User: The target is a carboxypeptidase regulatory-like domain-containing protein from Actinomycetota.

Target sequence: MRALAALAAVIAASSAGAATSSSGLRGLVMRGPNTPVCTAEQPCSEPAKNVTLVFSRNGQVVRRAKTNDQGRYRVALAPGLYVVRLTPKPNIGRGLEPVRARVVRARFRRVDFSIDTGIR

Starting nanobody: EVQLVESGGGLVQPGGSLRLSCAASGYTGRIYVTGWYRQAPGKGREFVAAINRDGDTAYADSVKGRFTISRDNSKNTVYLQMNSLRAEDTAVYYCAANLSWWSPGFYWGQGTQVTVSS

The two are predicted to dock like this:
């Protein structure tokens, strides 16, 4: 009767610690311009709600993140340089910018994206 | 850091004219949209006119036909020509600009007083 209790405690502690030390990205996605001539009362852009960002590295999709009702996203990613795209691809406009984002160790770096509607 | 400086305000009689200028500094790119706003005593700030990077314009209904917005890109300066001025045009006039459509918010100048005496 010698060692089984120690294994259970270790497993529980490990899962909580791993979740808080992840690296990744977070930020706001904006869609616009909404109108050729925007004003302080009719803003140039709006949050891009419920859009999916696709993060790829070395030519392979690593993870997807969907923006919320406020256009915000958060995605856990290992450190490195990622190519980022929308899915589905926009029919018109210049699409997503930036198309690359670097993830640093031990933090969720803020990277904001824009989706150009092509309205001019 | 972007700074906007208004000038050209003053006292004028009804039916007269003034030209306001908004000079931008501290930004090396092209400003996406620049506009004029005004606030009369006891009232909220209201939109007057705006011009975008491509030269497209918009006006509040109350000023259409009397006010003209224009831009001189070589001077980073936006103008508001105000003709046929009325007592109701009395306000502090503010210049405001958005540097890029994807960035929220506007930069604001400190304002210039326009007074149309009746």
């Amino acid at each position: 009767m010698r060692a089984l209790a120690a294994l259970a405690a270790v497993i529980a502690a490990s899962s909580a610690g791993a979740a808080t030390s992840s690296s990744g990205l977070r930020g706001l996605v904006m869609r616009g311009p909404n109108t050729p001539v925007c004003t302080a009362e009719q803003p140039c852009s709006e949050p891009a709600k419920n859009v999916t960002l696709v993060f790829s590295r070395n030519g392979q999709v690593v993870r997807r993140a969907k923006t919320n009702d406020q256009g915000r996203y958060r995605v856990a990613l290992a450190p490195g340089l990622y190519v980022v795209r929308l899915t589905p691809k926009p029919n018109i406009g210049r699409g997503l910018e930036p198309v690359r984002a670097r993830v640093v160790r031990a933090r969720f770096r803020r990277v904001d994206f824009s989706i150009d509607t092509g309205i001019r | 850091e972007v700074q906007l400086v208004e000038s050209g305000g003053g006292l004028v009689q009804p039916g007269g004219s003034l030209r306001l200028s908004c000079a931008a500094s501290g930004y090396t790119g092209r400003i996406y949209v620049t506009g004029w706003y005004r606030q009369a005593p006891g009232k909220g700030r209201e939109f007057v006119a705006a011009i975008n990077r491509d030269g497209d314009t918009a006006y509040a209904d109350s000023v259409k036909g009397r006010f003209t917005i224009s831009r001189d890109n070589s001077k980073n300066t936006v103008y508001l020509q105000m003709n046929s001025l009325r007592a109701e045009d009395t306000a502090v006039y503010y210049c405001a600009a958005n540097l890029s459509w994807w960035s929220p918010g506007f930069y604001w100048g400190q304002g210039t007083q326009v007074t149309v005496s009746s």

Advisor: All structures and binding effects here come from computed models of the complex, not measurements.

User: Numbering each chain sequentially, what if the binder takes A to V at position 50, N to W at 52, D to Y at 54 and W to R at 101?

Advisor: Binder N52 hydrogen-bonds to the target's P36 backbone, and W101 lies against target G32, P33, S45 and S114 through D116. The mutant is predicted to be severely damaging. No reliable pose remains, plausibly because both anchors are gone.

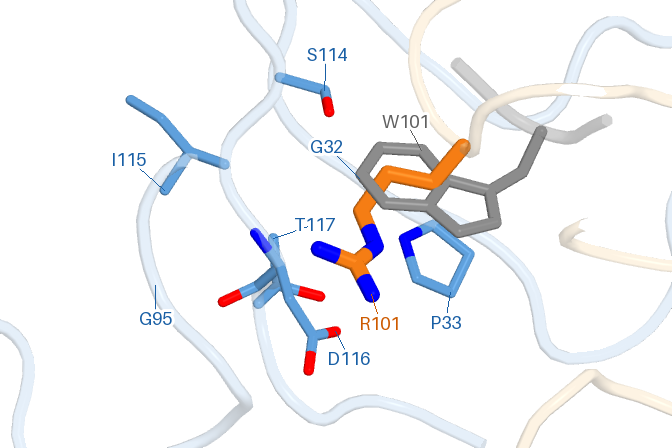
W to R at position 101 near target P33 and D116, with the old side chain gray, the new orange and the target blue. Only one of the repeated predictions is pictured each time, with dashes for its possible hydrogen bonds; a bond that most other predictions lack is treated as absent in the text.

User: Y to V at position 32, V to I at 33, A to W at 50 and T to Y at 57?

Advisor: Binder Y32 and V33 rest on target C38, which A50 grazes. Heavy damage is predicted, with no convincing complex. Tryptophan may overcrowd alanine's space.

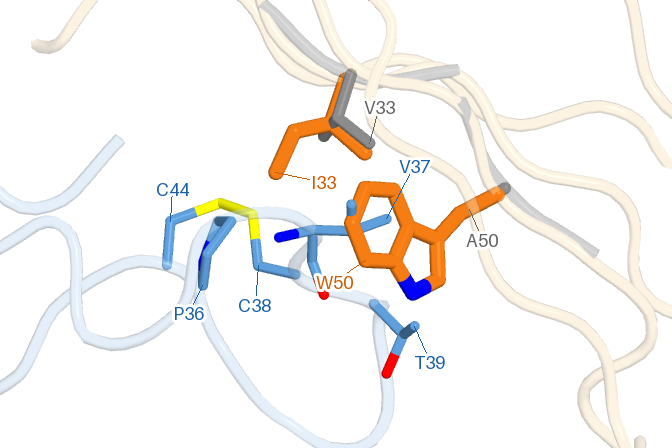
A to W at position 50 and V to I at 33, overlaid near target V37 and C38.

User: W to K at position 102 and F to W at 106?

Advisor: Binder W102 touches target S114, and F106 covers target T39 and A40. The pair is predicted to be advantageous and becomes the template. Lysine adds a salt bridge to target E97, while the larger ring reaches target C38; either could explain the gain.

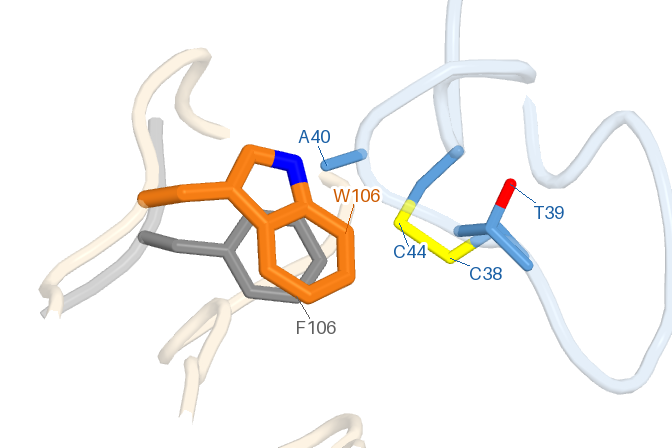
F to W at position 106 beside target C38, T39 and A40.

User: V to A at position 33, D to E at 56, N to S at 98 and W to Y at 106?

Advisor: Binder V33 and W106 meet target C38, and N98 meets target C44. This is predicted to be very damaging. Docking becomes uncertain, perhaps because three contacting side chains shrink together.

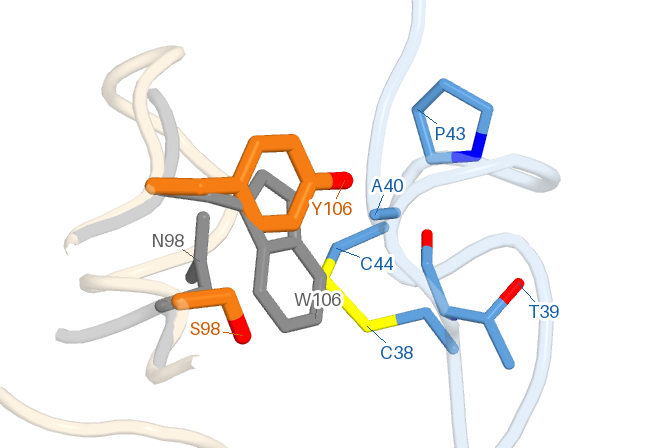
W to Y at position 106 and N to S at 98, overlaid near target C38 and C44.

User: N to Y at position 52 and W to T at 106?

Advisor: Binder N52 holds target P36 and V37, while W106 spans target C38 through A40. The models predict severe damage and no dependable pose. Losing a backbone hydrogen bond and a broad ring could release this loop.

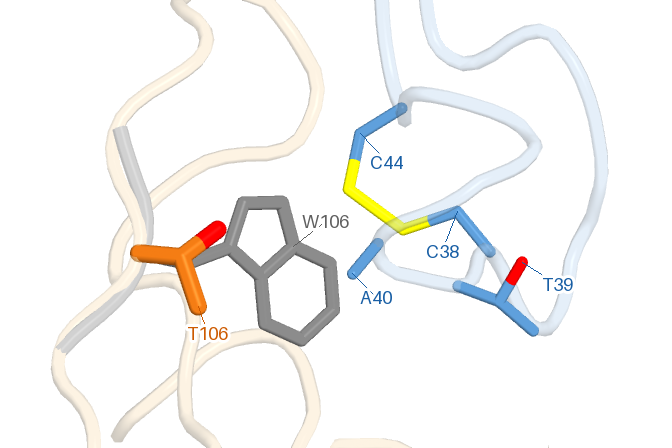
W to T at position 106, overlaid near target T39 and A40.

User: N to W at position 52, D to W at 56, W to L at 101 and K to L at 102?

Advisor: Binder N52, W101 and K102 engage target P36, P33 and E97, respectively. The set is predicted to be highly damaging, leaving placement unresolved. Leucine probably replaces neither ring nor charge adequately.

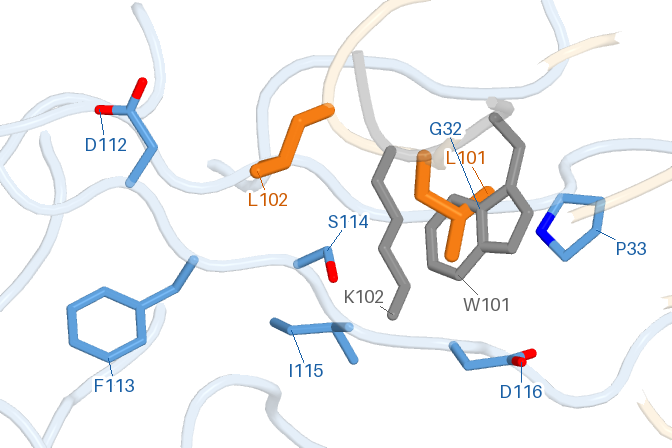
W to L at position 101 and K to L at 102 near target P33 and S114.

User: Y to V at position 32, D to E at 54, K to R at 102 and W to F at 106?

Advisor: Binder Y32 touches target P33, C38 and C44; K102 pairs with target E97, and W106 covers target T39. Predicted damage is large, with no trustworthy pose. The cause is unclear, since both charges survive and F106 works in the starting model.

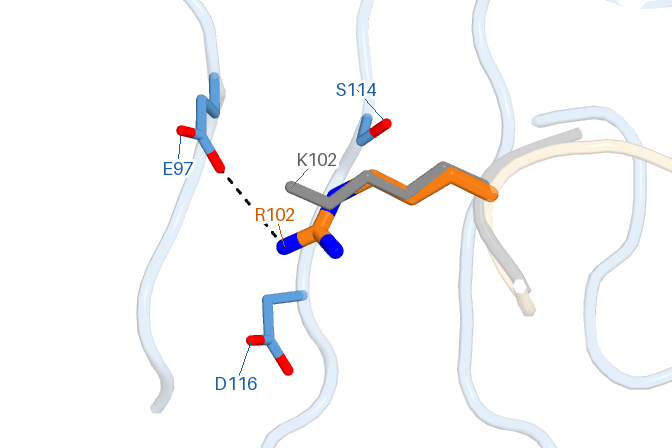
K to R at position 102 near target E97 and S114.

User: Y to F at position 32 and V to I at 33?

Advisor: Both old residues contact target C38. The pair is predicted to be damaging. Isoleucine adds target V37, but phenylalanine loses target C38; which replacement carries the cost is unresolved.

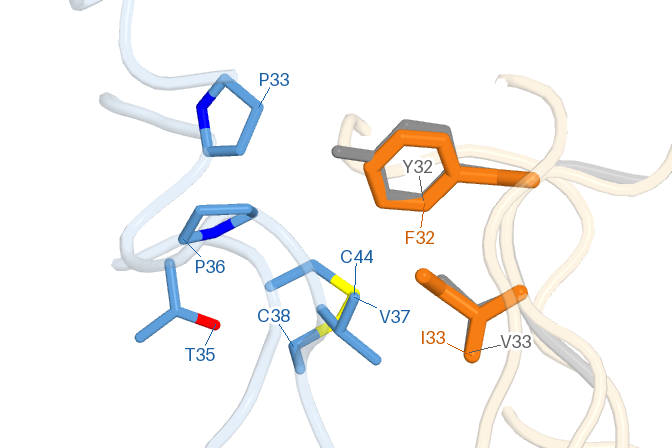
Y to F at position 32 and V to I at 33 near target V37 and C38.

User: Y to V at position 32, N to F at 52, D to T at 56 and N to R at 98?

Advisor: Binder Y32 and N98 touch target C44, N52 bonds to target P36, and D56 grazes target R120. The predicted effect is damaging. The binder shifts, with F52 and T56 meeting target R120 and R98 bonding to target S45. These gains apparently cannot repay the lost loop contacts.

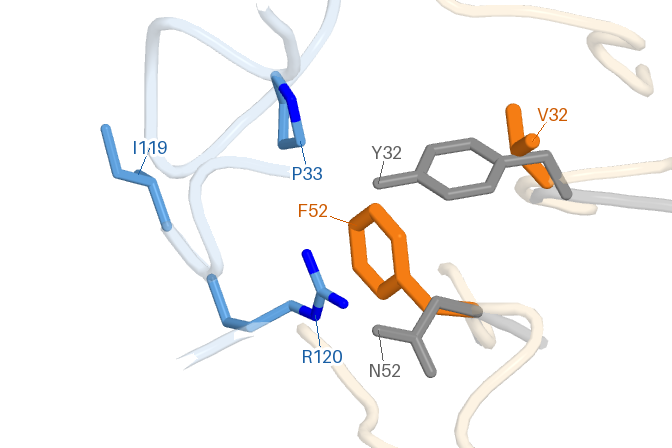
N to F at position 52 and Y to V at 32 near target P33 and R120, with the old binder superimposed.

User: V to P at position 33, D to M at 54, T to I at 57 and W to L at 106?

Advisor: Binder V33 and W106 lean on target C38; the others make only glancing contact. This mutant is predicted to be strongly damaging. No clear pose emerges, possibly because proline distorts CDR1 and leucine covers less surface.

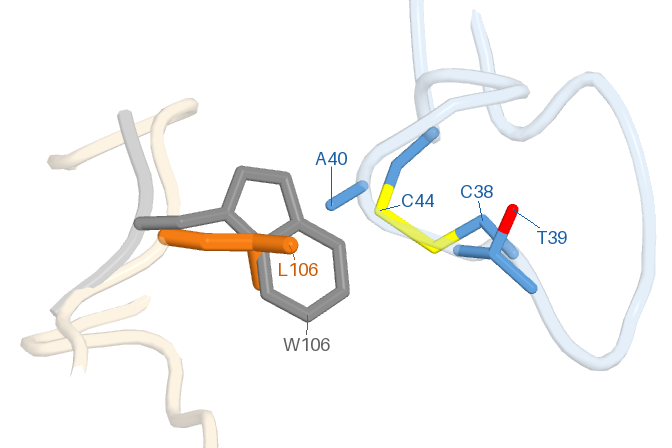
W to L at position 106, overlaid near target C38 and T39.

User: Y to W at position 32, V to I at 33, I to F at 51 and N to L at 98?

Advisor: Binder Y32, V33 and N98 share target C38 and C44, while I51 skims target V37. The changes are predicted to be tolerated, and the template stays. Binder W32 trades the cysteines for target R120, I33 adds target V37 and L98 keeps target C44, seemingly an even exchange.

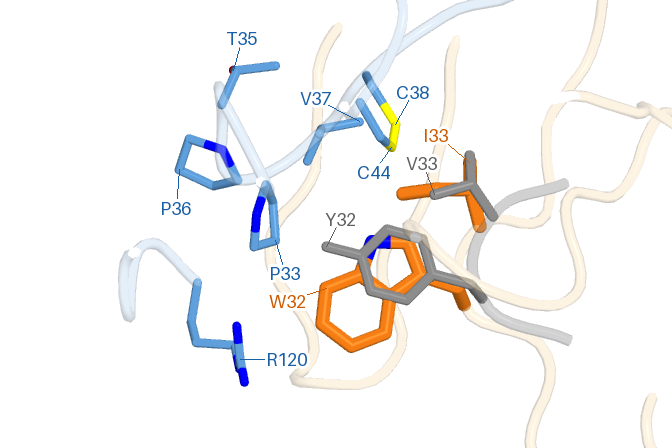
Y to W at position 32 and V to I at 33 near target P33, V37 and R120.

User: Y to F at position 32 and W to D at 101?

Advisor: Both old rings touch target P33. Severe damage is predicted, without a credible complex. Binder F32 keeps a pose in an earlier mutant, so the small, charged aspartate is the likelier cause.

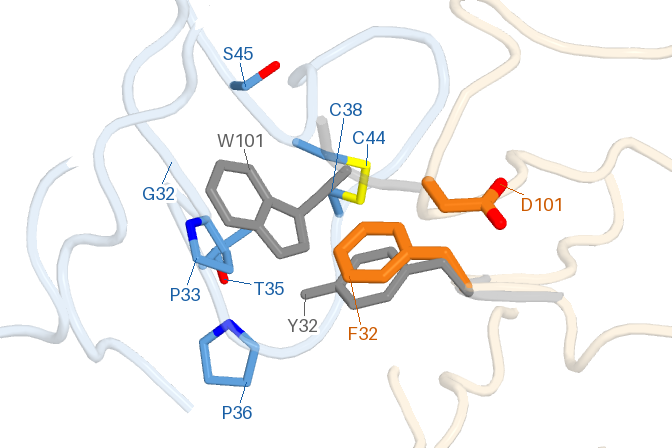
W to D at position 101 and Y to F at 32, overlaid near target G32 and P33.

User: W to H at position 101 and K to Y at 102?

Advisor: The tryptophan covers target G32 and P33, and the lysine pairs with target E97. Replacing them is predicted to be very damaging. The pose is uncertain, perhaps reflecting a smaller ring and a missing salt bridge.

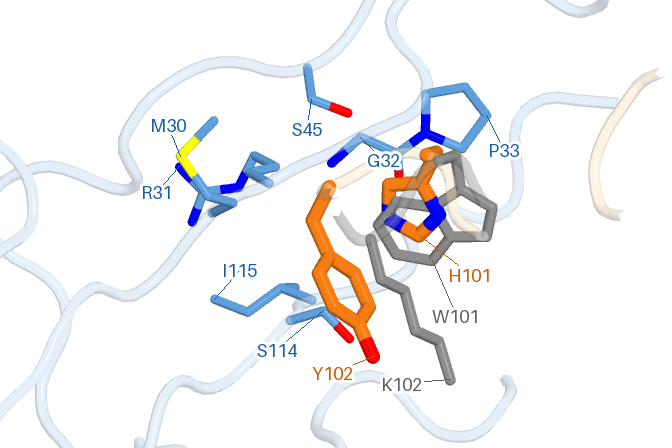
W to H at position 101 and K to Y at 102 near target P33 and S114.

User: Y to F at position 32, N to V at 52, T to I at 57 and N to I at 98?

Advisor: Binder Y32 and N98 contact target C44, and N52 bonds to target P36. The prediction is heavy damage, with no settled placement. Valine's side chain cannot hydrogen-bond, which may contribute.

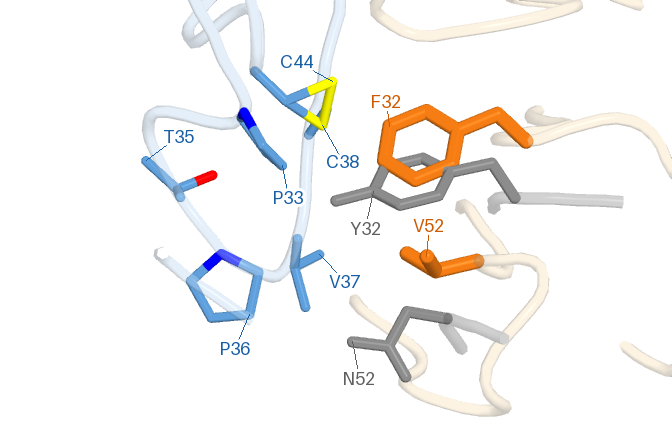
Y to F at position 32 and N to V at 52 near target P36 and C44.

User: Y to E at position 32 and D to S at 56?

Advisor: The tyrosine meets target P33, C38 and C44; the aspartate brushes target V37 and R120. This pair is predicted to be tolerated, leaving the template unchanged. Both new residues hardly reach the target, suggesting that this ring is dispensable.

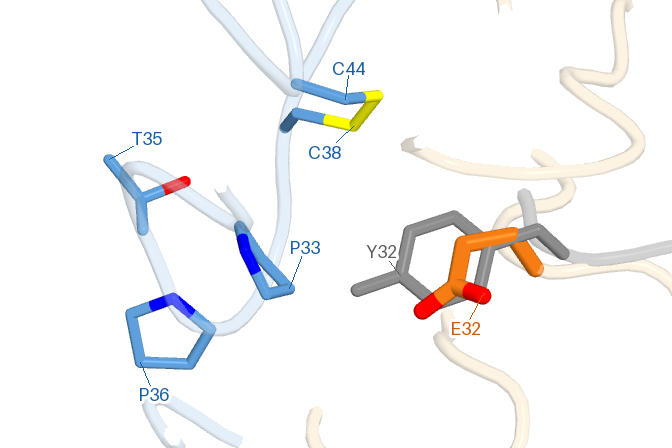
Y to E at position 32 near target P33 and C38.

User: Y to F at position 32, D to Y at 54, W to Y at 101 and K to S at 102?

Advisor: Binder Y32 and W101 touch target P33, D54 grazes target R120, and K102 pairs with target E97. The combination is predicted to be severely damaging, with no reliable docking. Even tyrosine may be an inadequate substitute for tryptophan, though the salt bridge also goes.

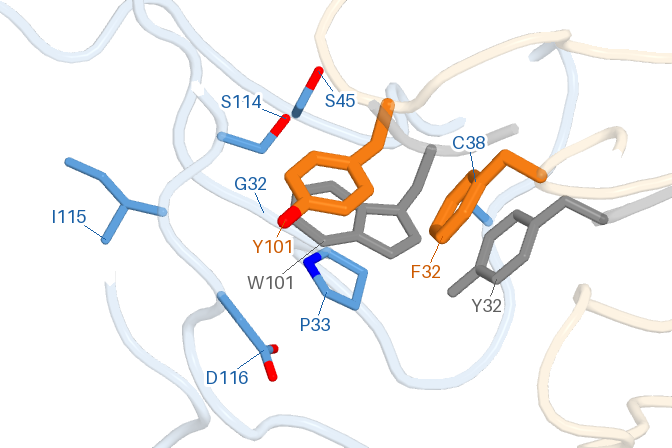
W to Y at position 101 and Y to F at 32 near target P33 and D116.

User: V to E at position 33, D to Y at 54, D to S at 56 and N to L at 98?

Advisor: Binder V33 and N98 touch target C38 and C44, respectively; both aspartates scarcely reach target R120. Predicted to be advantageous, this mutant becomes the template. Binder Y54 and S56 hydrogen-bond to target R120, serine reaching its backbone. Binder E33 bonds to the backbone of target C38, a residue L98 also touches. The added bonds probably help together.

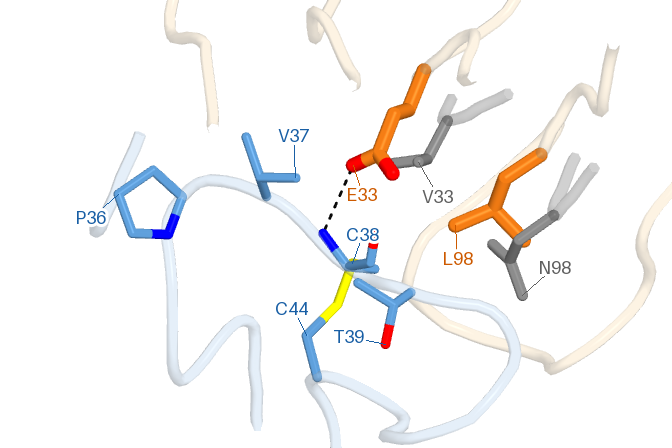
V to E at position 33 and N to L at 98 near target V37 and C38.

User: E to I at position 33, A to L at 58, P to T at 104 and G to Y at 105?

Advisor: Binder E33 bonds to target C38 and, like A58, touches target V37; the other two lack steady contacts. The result is predicted to be advantageous and is kept as the template. Binder I33 and L58 both meet target V37, so hydrophobic packing may outweigh the lost bond. Binder T104 just brushes target P43, and Y105 finds no consistent partner.

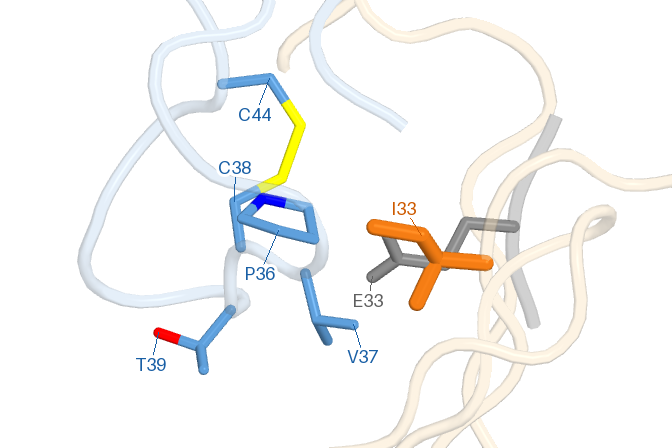
E to I at position 33 beside target V37 and C38.

User: I to T at position 33, Y to D at 54, L to Q at 98 and K to F at 102?

Advisor: Binder I33, Y54 and K102 engage target V37, R120 and E97, respectively, while L98 grazes the target cysteines. These replacements are predicted to be damaging. Aspartate forms a salt bridge with target R120 and glutamine meets target C38, but looser packing on V37 and the lost E97 bridge likely cost more.

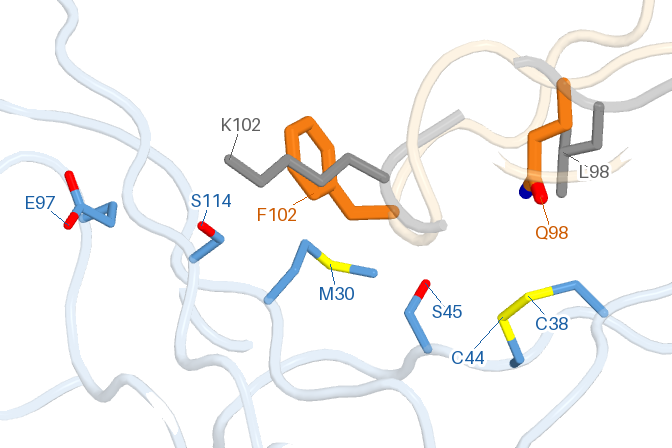
K to F at position 102 and L to Q at 98 near target E97, S114 and C38.

User: Which design comes out best, and what does this target want?

Advisor: The latest template, predicted to bind far better than the start, is: EVQLVESGGGLVQPGGSLRLSCAASGYTGRIYITGWYRQAPGKGREFVAAINRYGSTLYADSVKGRFTISRDNSKNTVYLQMNSLRAEDTAVYYCAALLSWKSTYWYWGQGTQVTVSS

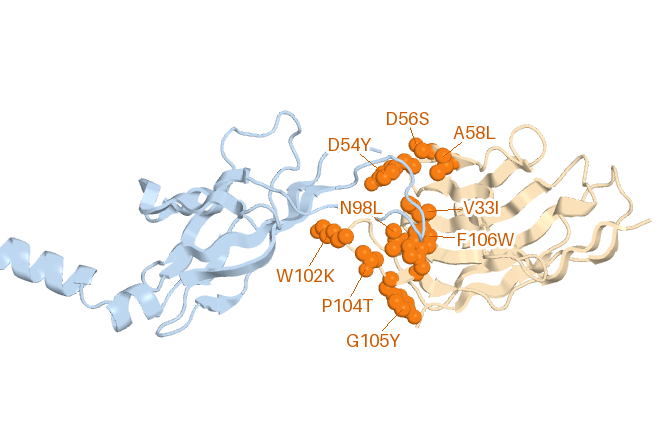
The final complex, with the target pale blue, the binder pale orange and side chains differing from the start as orange spheres.

The predictions favor keeping binder W101 as a broad ring against target G32, P33 and D116, and N52 as a compact hydrogen-bond donor to the target's P36 backbone. Every mutant replacing either fares worse, though always alongside other replacements.

Along the target's V37 to A40 stretch, they favor aliphatic binder residues at 33 and 58, plus the binder aromatics Y37, F47, W106 and W108, of which only position 106 is varied here. The target's charges suit polar partners: binder K102 for target E97, and binder Y54 and S56 for target R120.

Binder positions 32 and 98 appear more adaptable. The models argue against bulky or nonpolar residues at 52, smaller side chains at 101, nonaromatic ones at 106, and giving up the lysine at 102.